# Designing a minibinder against a YfiR family protein

The target was a YfiR family protein from Aliivibrio fischeri, and the sequence used may represent one domain of it.

Target sequence: MKAVYLFRFAFLTSWGEFAPSNKQFNFCSELDLDVSNTLQALITKKPTQANYIPYSSVKDLEREACHVIYISTQDPSIINTFKISQPHALLIGDGQPFITAGGMIAFIKVNNRIKPLISLHNIKPTELSLRSQLLSVSEIATNEESL

The binding site was mostly helical and combined nonpolar side chains with positively charged arginines and lysines. The starting design was a 75-residue minibinder that faced this site mainly with its first helix.

Starting binder sequence: MNFDVYLQVRGHRIPYSADVPETVPLSQDEVIELMLTYLDAKLDAQETLANGGRGVERVRRRLRRLRRLVARALQ

This is the structural model for those sequences.
Amino acid sequence: MKAVYLFRFAFLTSWGEFAPSNKQFNFCSELDLDVSNTLQALITKKPTQANYIPYSSVKDLEREACHVIYISTQDPSIINTFKISQPHALLIGDGQPFITAGGMIAFIKVNNRIKPLISLHNIKPTELSLRSQLLSVSEIATNEESL
Amino acid sequence: MNFDVYLQVRGHRIPYSADVPETVPLSQDEVIELMLTYLDAKLDAQETLANGGRGVERVRRRLRRLRRLVARALQ
Repeated sequence: MKAVYLFRFAFLTSWGEFAPSNKQFNFCSELDLDVSNTLQALITKKPTQANYIPYSSVKDLEREACHVIYISTQDPSIINTFKISQPHALLIGDGQPFITAGGMIAFIKVNNRIKPLISLHNIKPTELSLRSQLLSVSEIATNEESL
Repeated sequence: MNFDVYLQVRGHRIPYSADVPETVPLSQDEVIELMLTYLDAKLDAQETLANGGRGVERVRRRLRRLRRLVARALQ
């Protein structure tokens, strides 16, 4: 379920001037994760809509303009490095600690279901906005839960 | 009685049988399309579920069916 959420997040976001000119979203995801492998399989079947960009470290993305970045760590220094280098990307990870560390969307489990936890506070600097359909299926973090 | 049926999902036919275990063998591509269909159904249903009224129960049944299929496909 995480991989299909990641894919749909790009299409449930209002990108404004940061929308891809070629209409293909760049999905940047860590190598060797089950989520990343499933996302790659999804994107391979939809090449006119998306590009899959694997990475091992922040440096691997220096020359890429990412729209969606999946990050397995909750380290605030790594998340902040992505915010500086990719200021108009959605930073997505797992668990409430990811949001507290400055992340924008985190996958949480509610009654054994994957659900997005969204920090509107942490999204605001990106100049992106999320469509109401996504907000309606998500938990919204308080300012206290955000960085 | 036992019936074999197919779910039409985003241009794909996903096999489903009411009288056999719901764990029907699906390819990776079929599992992905089933998951996308479930997510899109949830997103499209939010206005109807939030406002109530006609069709709420039909929408809930469809979401429960899709959720069960996704859960079985991921076991």

Each step below made one mutation in the baseline, meaning the best design up to that point, and compared the result with it. All structures and outcomes were computed, so laboratory measurements might tell a different story.

## Step 1: R10L

The mutation R10L, in a binder loop, left the modelled interaction about as strong as before. R10 had lain near target R8, a pairing of like charges, whereas leucine made no consistent contact with the target. Removing a possible repulsion brought no evident gain, perhaps because a loop arginine can move away from a neighbouring charge at little cost. The starting design remained the baseline.

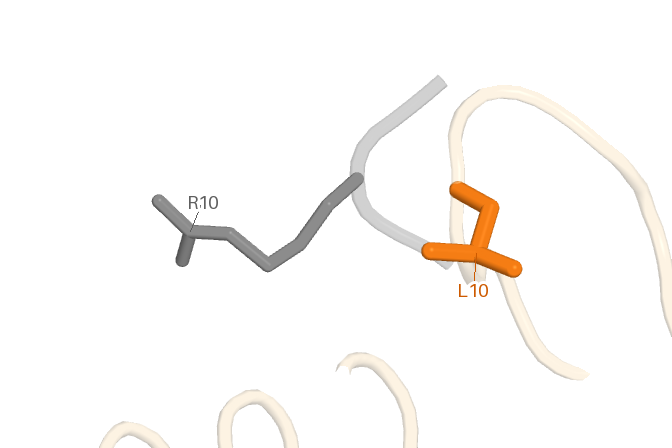
R10L with the old binder overlaid on the new pose, the old side chain gray and the new one orange; target residues, blue in close-ups, are too distant to appear here. The close-ups each come from a single predicted structure, whose polar contacts are dashed; the discussion ignores those that don't recur across predictions.

## Step 2: D29S

D29S, in the first helix, gave a far poorer predicted binder. The aspartate had rested against target K45 and formed a salt bridge with it, and the serine variant could not be placed reliably on the target. Serine has no charge to pair with lysine, but this result alone could not show that the missing salt bridge caused the decline. D29 was retained.

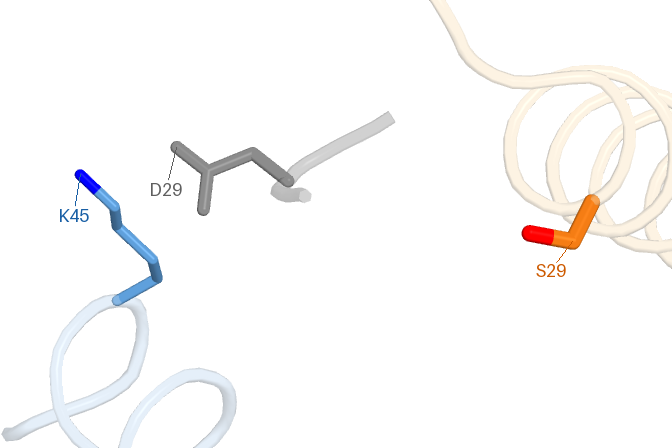
D29S and target K45, with the variant superimposed on the earlier design's pose.

## Step 3: Q46E

With Q46E, the modelled interaction became stronger. The glutamine, late in the first helix, had touched target S136 and V137, while the glutamate lay against Q133 and S136. Elsewhere, binder D4 gained a salt bridge with target R113, and binder L39 reached target M1. Binder R67 lost its like-charge contact with R113, and binder E33 lost its salt bridge with target K46.

Glutamate is shaped much like glutamine but carries a negative charge. Since it formed no salt bridge of its own with the target, the benefit may have come partly from the better charge pairing around R113. Q46E entered the baseline.

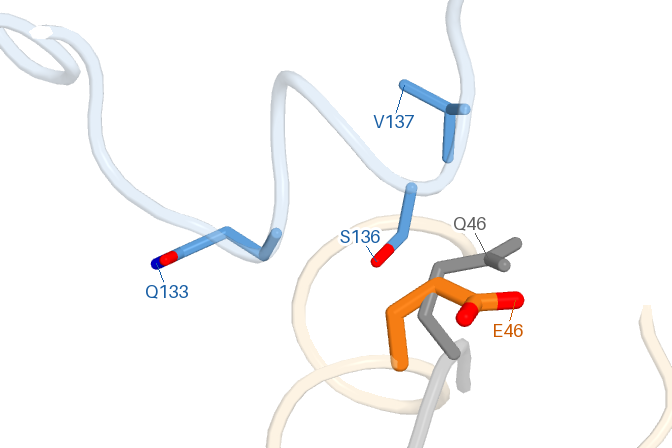
Q46E beside target Q133, S136 and V137.

## Step 4: L39A

L39A was predicted to destabilize the complex severely. From the middle of the first helix, the leucine had nestled against target M1, V4, Y5 and R8. With alanine, no dependable binding arrangement emerged. A methyl group cannot fill the space of a leucine, so the mutation probably removed nonpolar packing from the centre of the interface. L39 stayed.

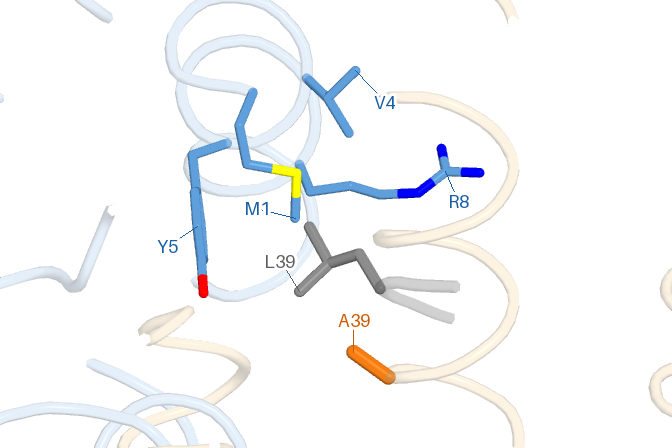
L39A overlaid on the earlier design's pose, with target M1, V4, Y5 and R8.

## Step 5: N2D

The modelled interaction weakened with N2D, in the binder's first strand. In the baseline, the asparagine had touched target R113 and hydrogen-bonded to it, but the aspartate had no lasting target contact. The salt bridge from binder D4 to R113 disappeared, as did the contact of binder L39 with target M1. Binder R67 returned to R113, and binder E33 again paired with target K46.

An acid near an arginine might have been expected to help. Here it reversed the outlying contact changes of step 3, possibly because neighbouring acids at positions 2 and 4 disturbed the strand. The mutation was dropped.

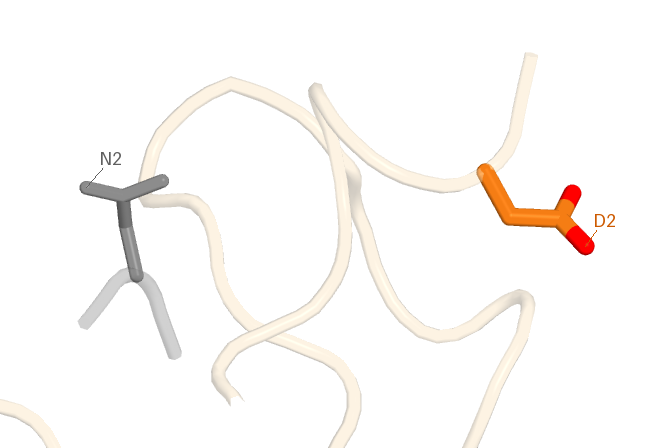
N2D with the old binder superimposed on the new pose and no target residue near enough to draw.

## Step 6: N2R

N2R produced a better predicted binder. The asparagine's hydrogen bond and packing with target R113 gave way to an arginine that merely sat near that residue's positive charge. Such an exchange would ordinarily look unfavorable, and the contacts did not explain the gain. The baseline now carried N2R and Q46E.

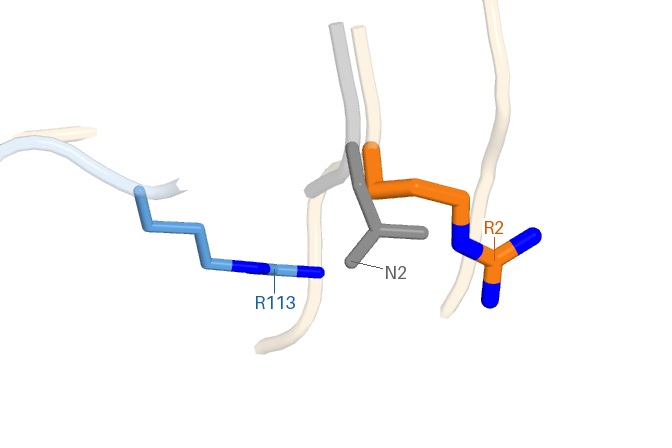
N2R next to target R113.

## Step 7: L36I

L36I made the modelled interaction much weaker. This first-helix leucine had fitted against target V4, R8 and L42, and the isoleucine variant had no well-defined position on the target. The side chains are isomers, but isoleucine branches closer to the backbone, which changes its reach and makes it less favorable in a helix. Shape therefore seemed to matter beyond nonpolar character alone, and L36 was kept.

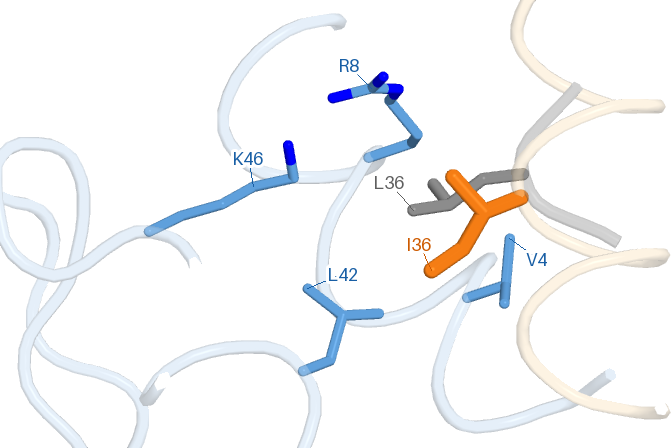
L36I placed on the earlier design's pose, with target V4, R8, L42 and K46.

## Step 8: L43W

The L43W variant was a far poorer predicted binder. Leucine, further along the first helix, had contacted target L12, Q133 and V137. With tryptophan, the placement of the binder became uncertain. The large, rigid indole ring probably could not fit a space that suited leucine, and the baseline was unchanged.

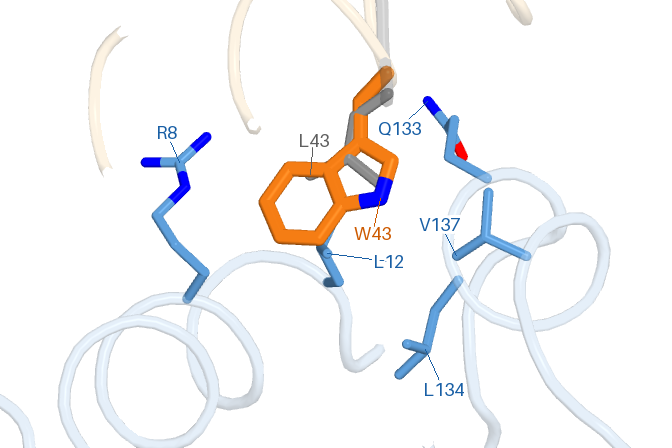
L43W among target R8, L12, Q133, L134 and V137.

## Step 9: M35Q

M35Q, in the first helix, was predicted to stabilize the complex. Methionine had lain against target M1 and V4. Glutamine preserved those contacts and added a hydrogen bond to the backbone of M1.

Glutamine is similar to methionine in length but ends in a polar amide. The gain plausibly came from satisfying a backbone group of the target without giving up the existing packing. M35Q joined N2R and Q46E in the baseline.

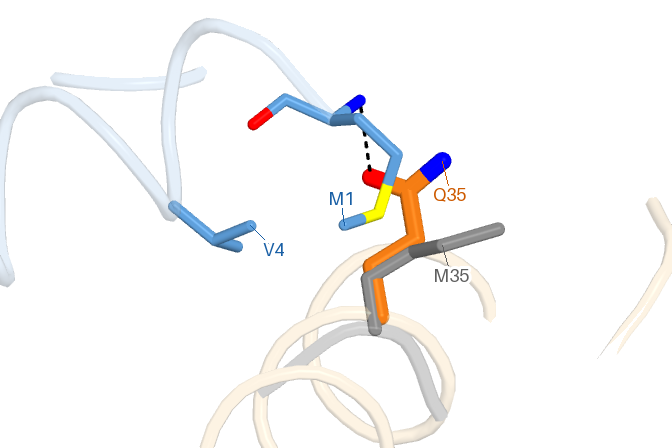
M35Q with target M1 and V4.

## Step 10: Y38F

Y38F sharply weakened the modelled interaction. The tyrosine, on the first helix, had leaned on target M1, and the phenylalanine variant yielded no trustworthy model of the complex. Only a hydroxyl group had been removed, which suggested that it mattered. No hydrogen bond from it to the target had been identified, however, so the contacts left the size of the loss unexplained. Y38 was retained.

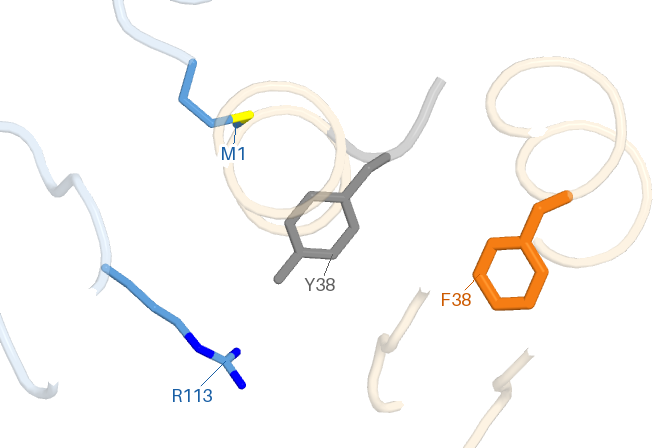
Y38F superimposed on the earlier design's pose, with target M1 and R113.

## Step 11: D29G

Predicted binding was essentially unchanged by D29G. The aspartate's salt bridge with target K45 was lost, and glycine only grazed the lysine. The bridge thus appeared dispensable in this baseline, despite the large loss with serine in step 2. The mutations adopted since then may have made the binder less dependent on it, although serine was not retested. With no gain from glycine, D29 stayed.

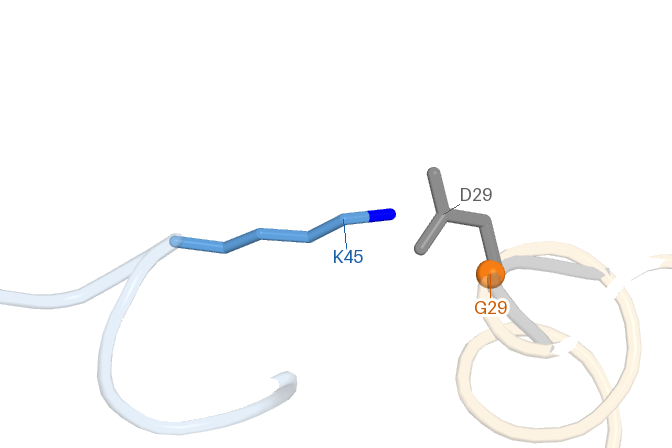
D29G near target K45.

## Step 12: D40G

A much poorer predicted binder resulted from D40G. The aspartate, in the middle of the first helix, had formed a salt bridge with target R8, and the glycine variant found no convincing position on the target. Glycine both removes the charge and tends to loosen a helix, so either effect could have contributed. The contrast with step 11 suggested that the cost of the same substitution depended on its location, here beside binder L36 and L39. D40 was kept.

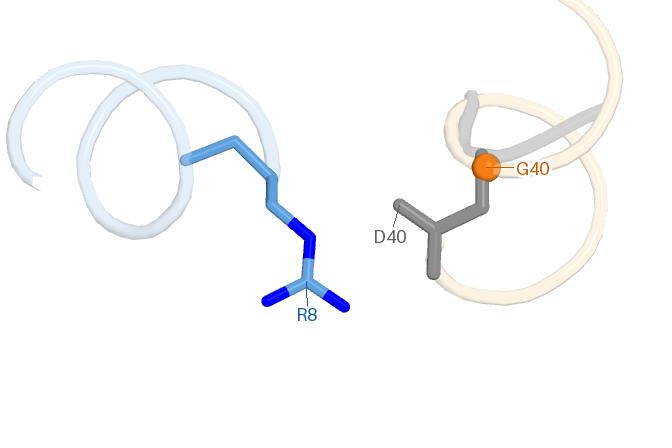
D40G and target R8, with the variant overlaid on the earlier design's pose.

## Step 13: E46L

E46L was predicted to destabilize the complex greatly. Glutamate had lain against the polar target residues Q133 and S136, whereas leucine left the binding arrangement unresolved. Together with step 3, this suggested that position 46 preferred a polar side chain, especially an acidic one, even with the nonpolar target V137 nearby. E46 remained in the baseline.

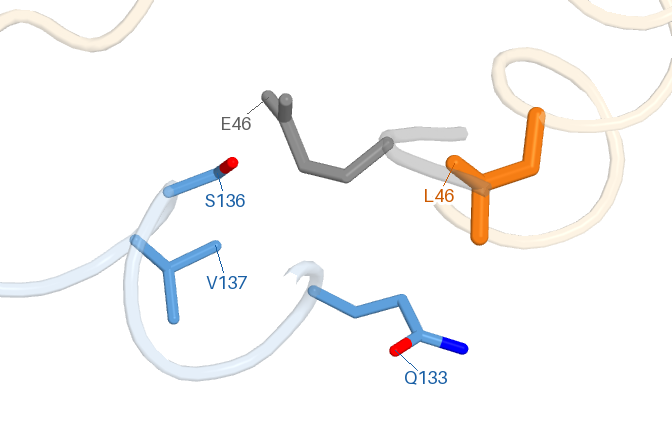
E46L set on the earlier design's pose, with target Q133, S136 and V137.

## Step 14: L36F

The modelled interaction became far weaker with L36F. In this baseline, leucine had contacted target V4 and R8, and the phenylalanine variant could not be positioned with any certainty. An aromatic ring is broader and less adaptable than a leucine side chain. Since isoleucine had also fared badly, the likeliest reading was a close fit to leucine's shape. The mutation was discarded.

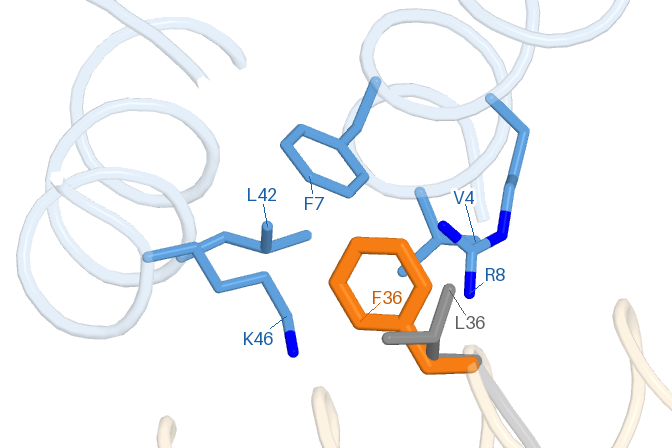
L36F overlaid on the earlier design's pose, with target V4, F7, R8, L42 and K46.

## Step 15: D29T

D29T was neither a better nor a poorer predicted binder. Threonine rested against target K45 in place of the aspartate's salt bridge. Like glycine, it indicated that this baseline did not need a negative charge at position 29. Its chemical resemblance to serine also hinted that the loss in step 2 depended on the rest of that earlier design. The baseline kept D29.

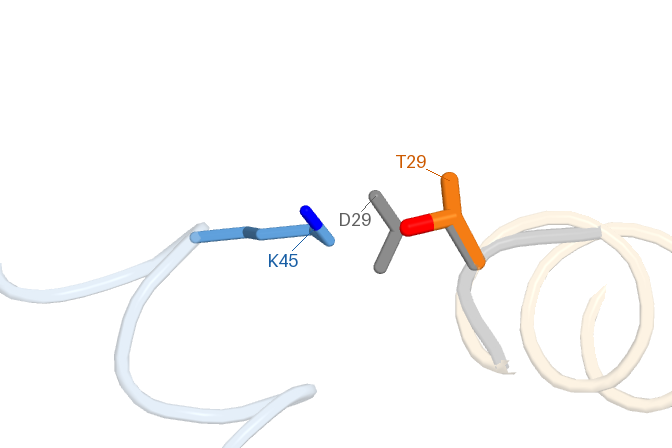
D29T beside target K45.

## Step 16: Q35E

Q35E made little difference to the predicted stability of the complex. Like glutamine, glutamate touched target M1 and V4 and hydrogen-bonded to the backbone of M1. Length and hydrogen bonding therefore seemed more important here than charge. Q35 was retained.

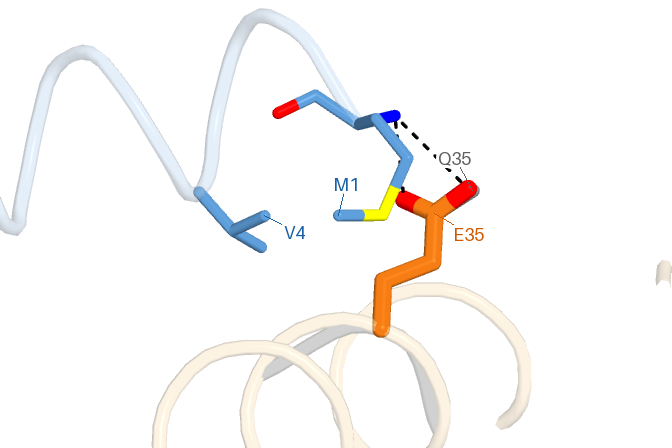
Q35E alongside target M1 and V4.

## Step 17: Q28D

Q28D, near the start of the first helix, gave a poorer predicted binder. Glutamine had touched target A41. The variant adopted a different pose, in which aspartate formed a salt bridge with target K109 and contacted I114. The new charge pair apparently did not make up for leaving the previous arrangement, a reminder to judge any new contact together with the whole interface. Q28 stayed.

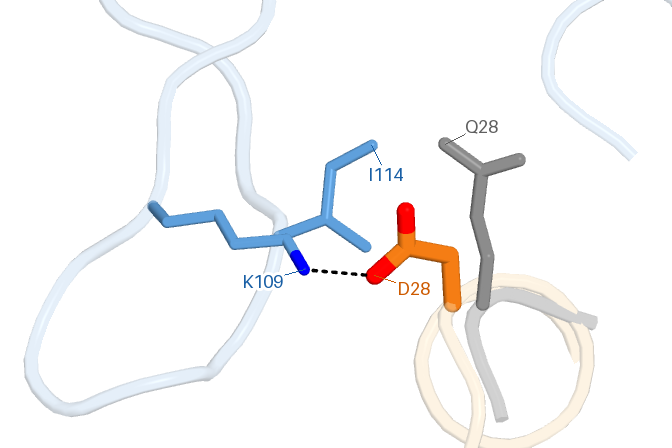
Q28D with target K109 and I114, the old binder superimposed on the new pose.

## Step 18: R2Q

With R2Q, the strength of the modelled interaction stayed about the same. Glutamine lay against target R113, where arginine had placed a like charge nearby. A neutral residue thus served about as well, suggesting that the gain in step 6 did not require a positive charge. The baseline kept R2.

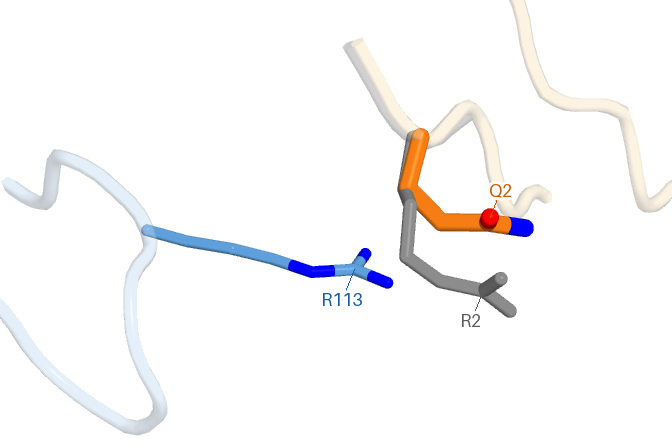
R2Q near target R113.

## The final design

The best design carried N2R, M35Q and Q46E, and it was a far better predicted binder than the starting design. Its interface was modelled with confidence.

Final binder sequence: MRFDVYLQVRGHRIPYSADVPETVPLSQDEVIELQLTYLDAKLDAEETLANGGRGVERVRRRLRRLRRLVARALQ

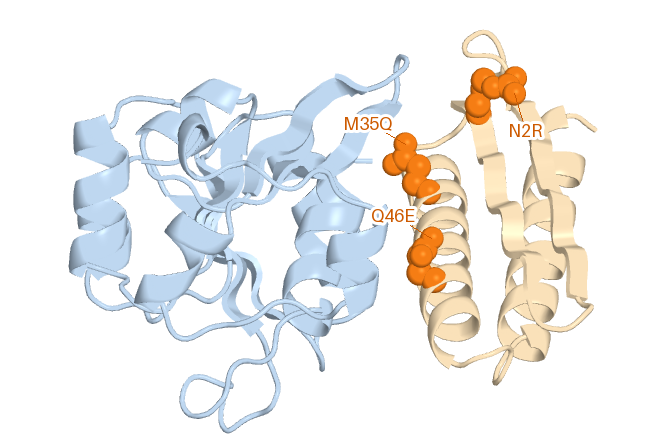
The whole final complex, with the target pale blue, the binder pale orange and the side chains that differ from the start shown as orange spheres.

## What the target wanted from a binder

The predictions favored a helix presenting a closely fitted row of leucines: L36 against target V4 and R8, L39 against V4, Y5 and R8, and L43 against L12, Q133 and V137. Binder I32 extended this row to target T38, A41 and L42, although it was never mutated. Beside the leucines, the predictions favored aspartate at binder position 40, paired with target R8, and tyrosine at 38, against target M1.

Around this core, polar side chains were preferred. Binder position 35 did best with glutamine or glutamate, each able to hydrogen-bond to the backbone of target M1, and position 46 did best with glutamate. Near target R113, which formed a salt bridge with binder D4, position 2 suited a long polar residue such as arginine or glutamine. Position 10 tolerated leucine, and position 29 tolerated glycine or threonine in the improved binder, although serine there had been very costly in the starting design.

The changes to avoid, according to the predictions, were reshaping L36, shrinking L39, enlarging L43, removing the hydroxyl of Y38, and placing glycine at 40 or leucine at 46. Aspartate at 2 or 28 was also disfavored, so the site's positive charges did not make every added acid useful.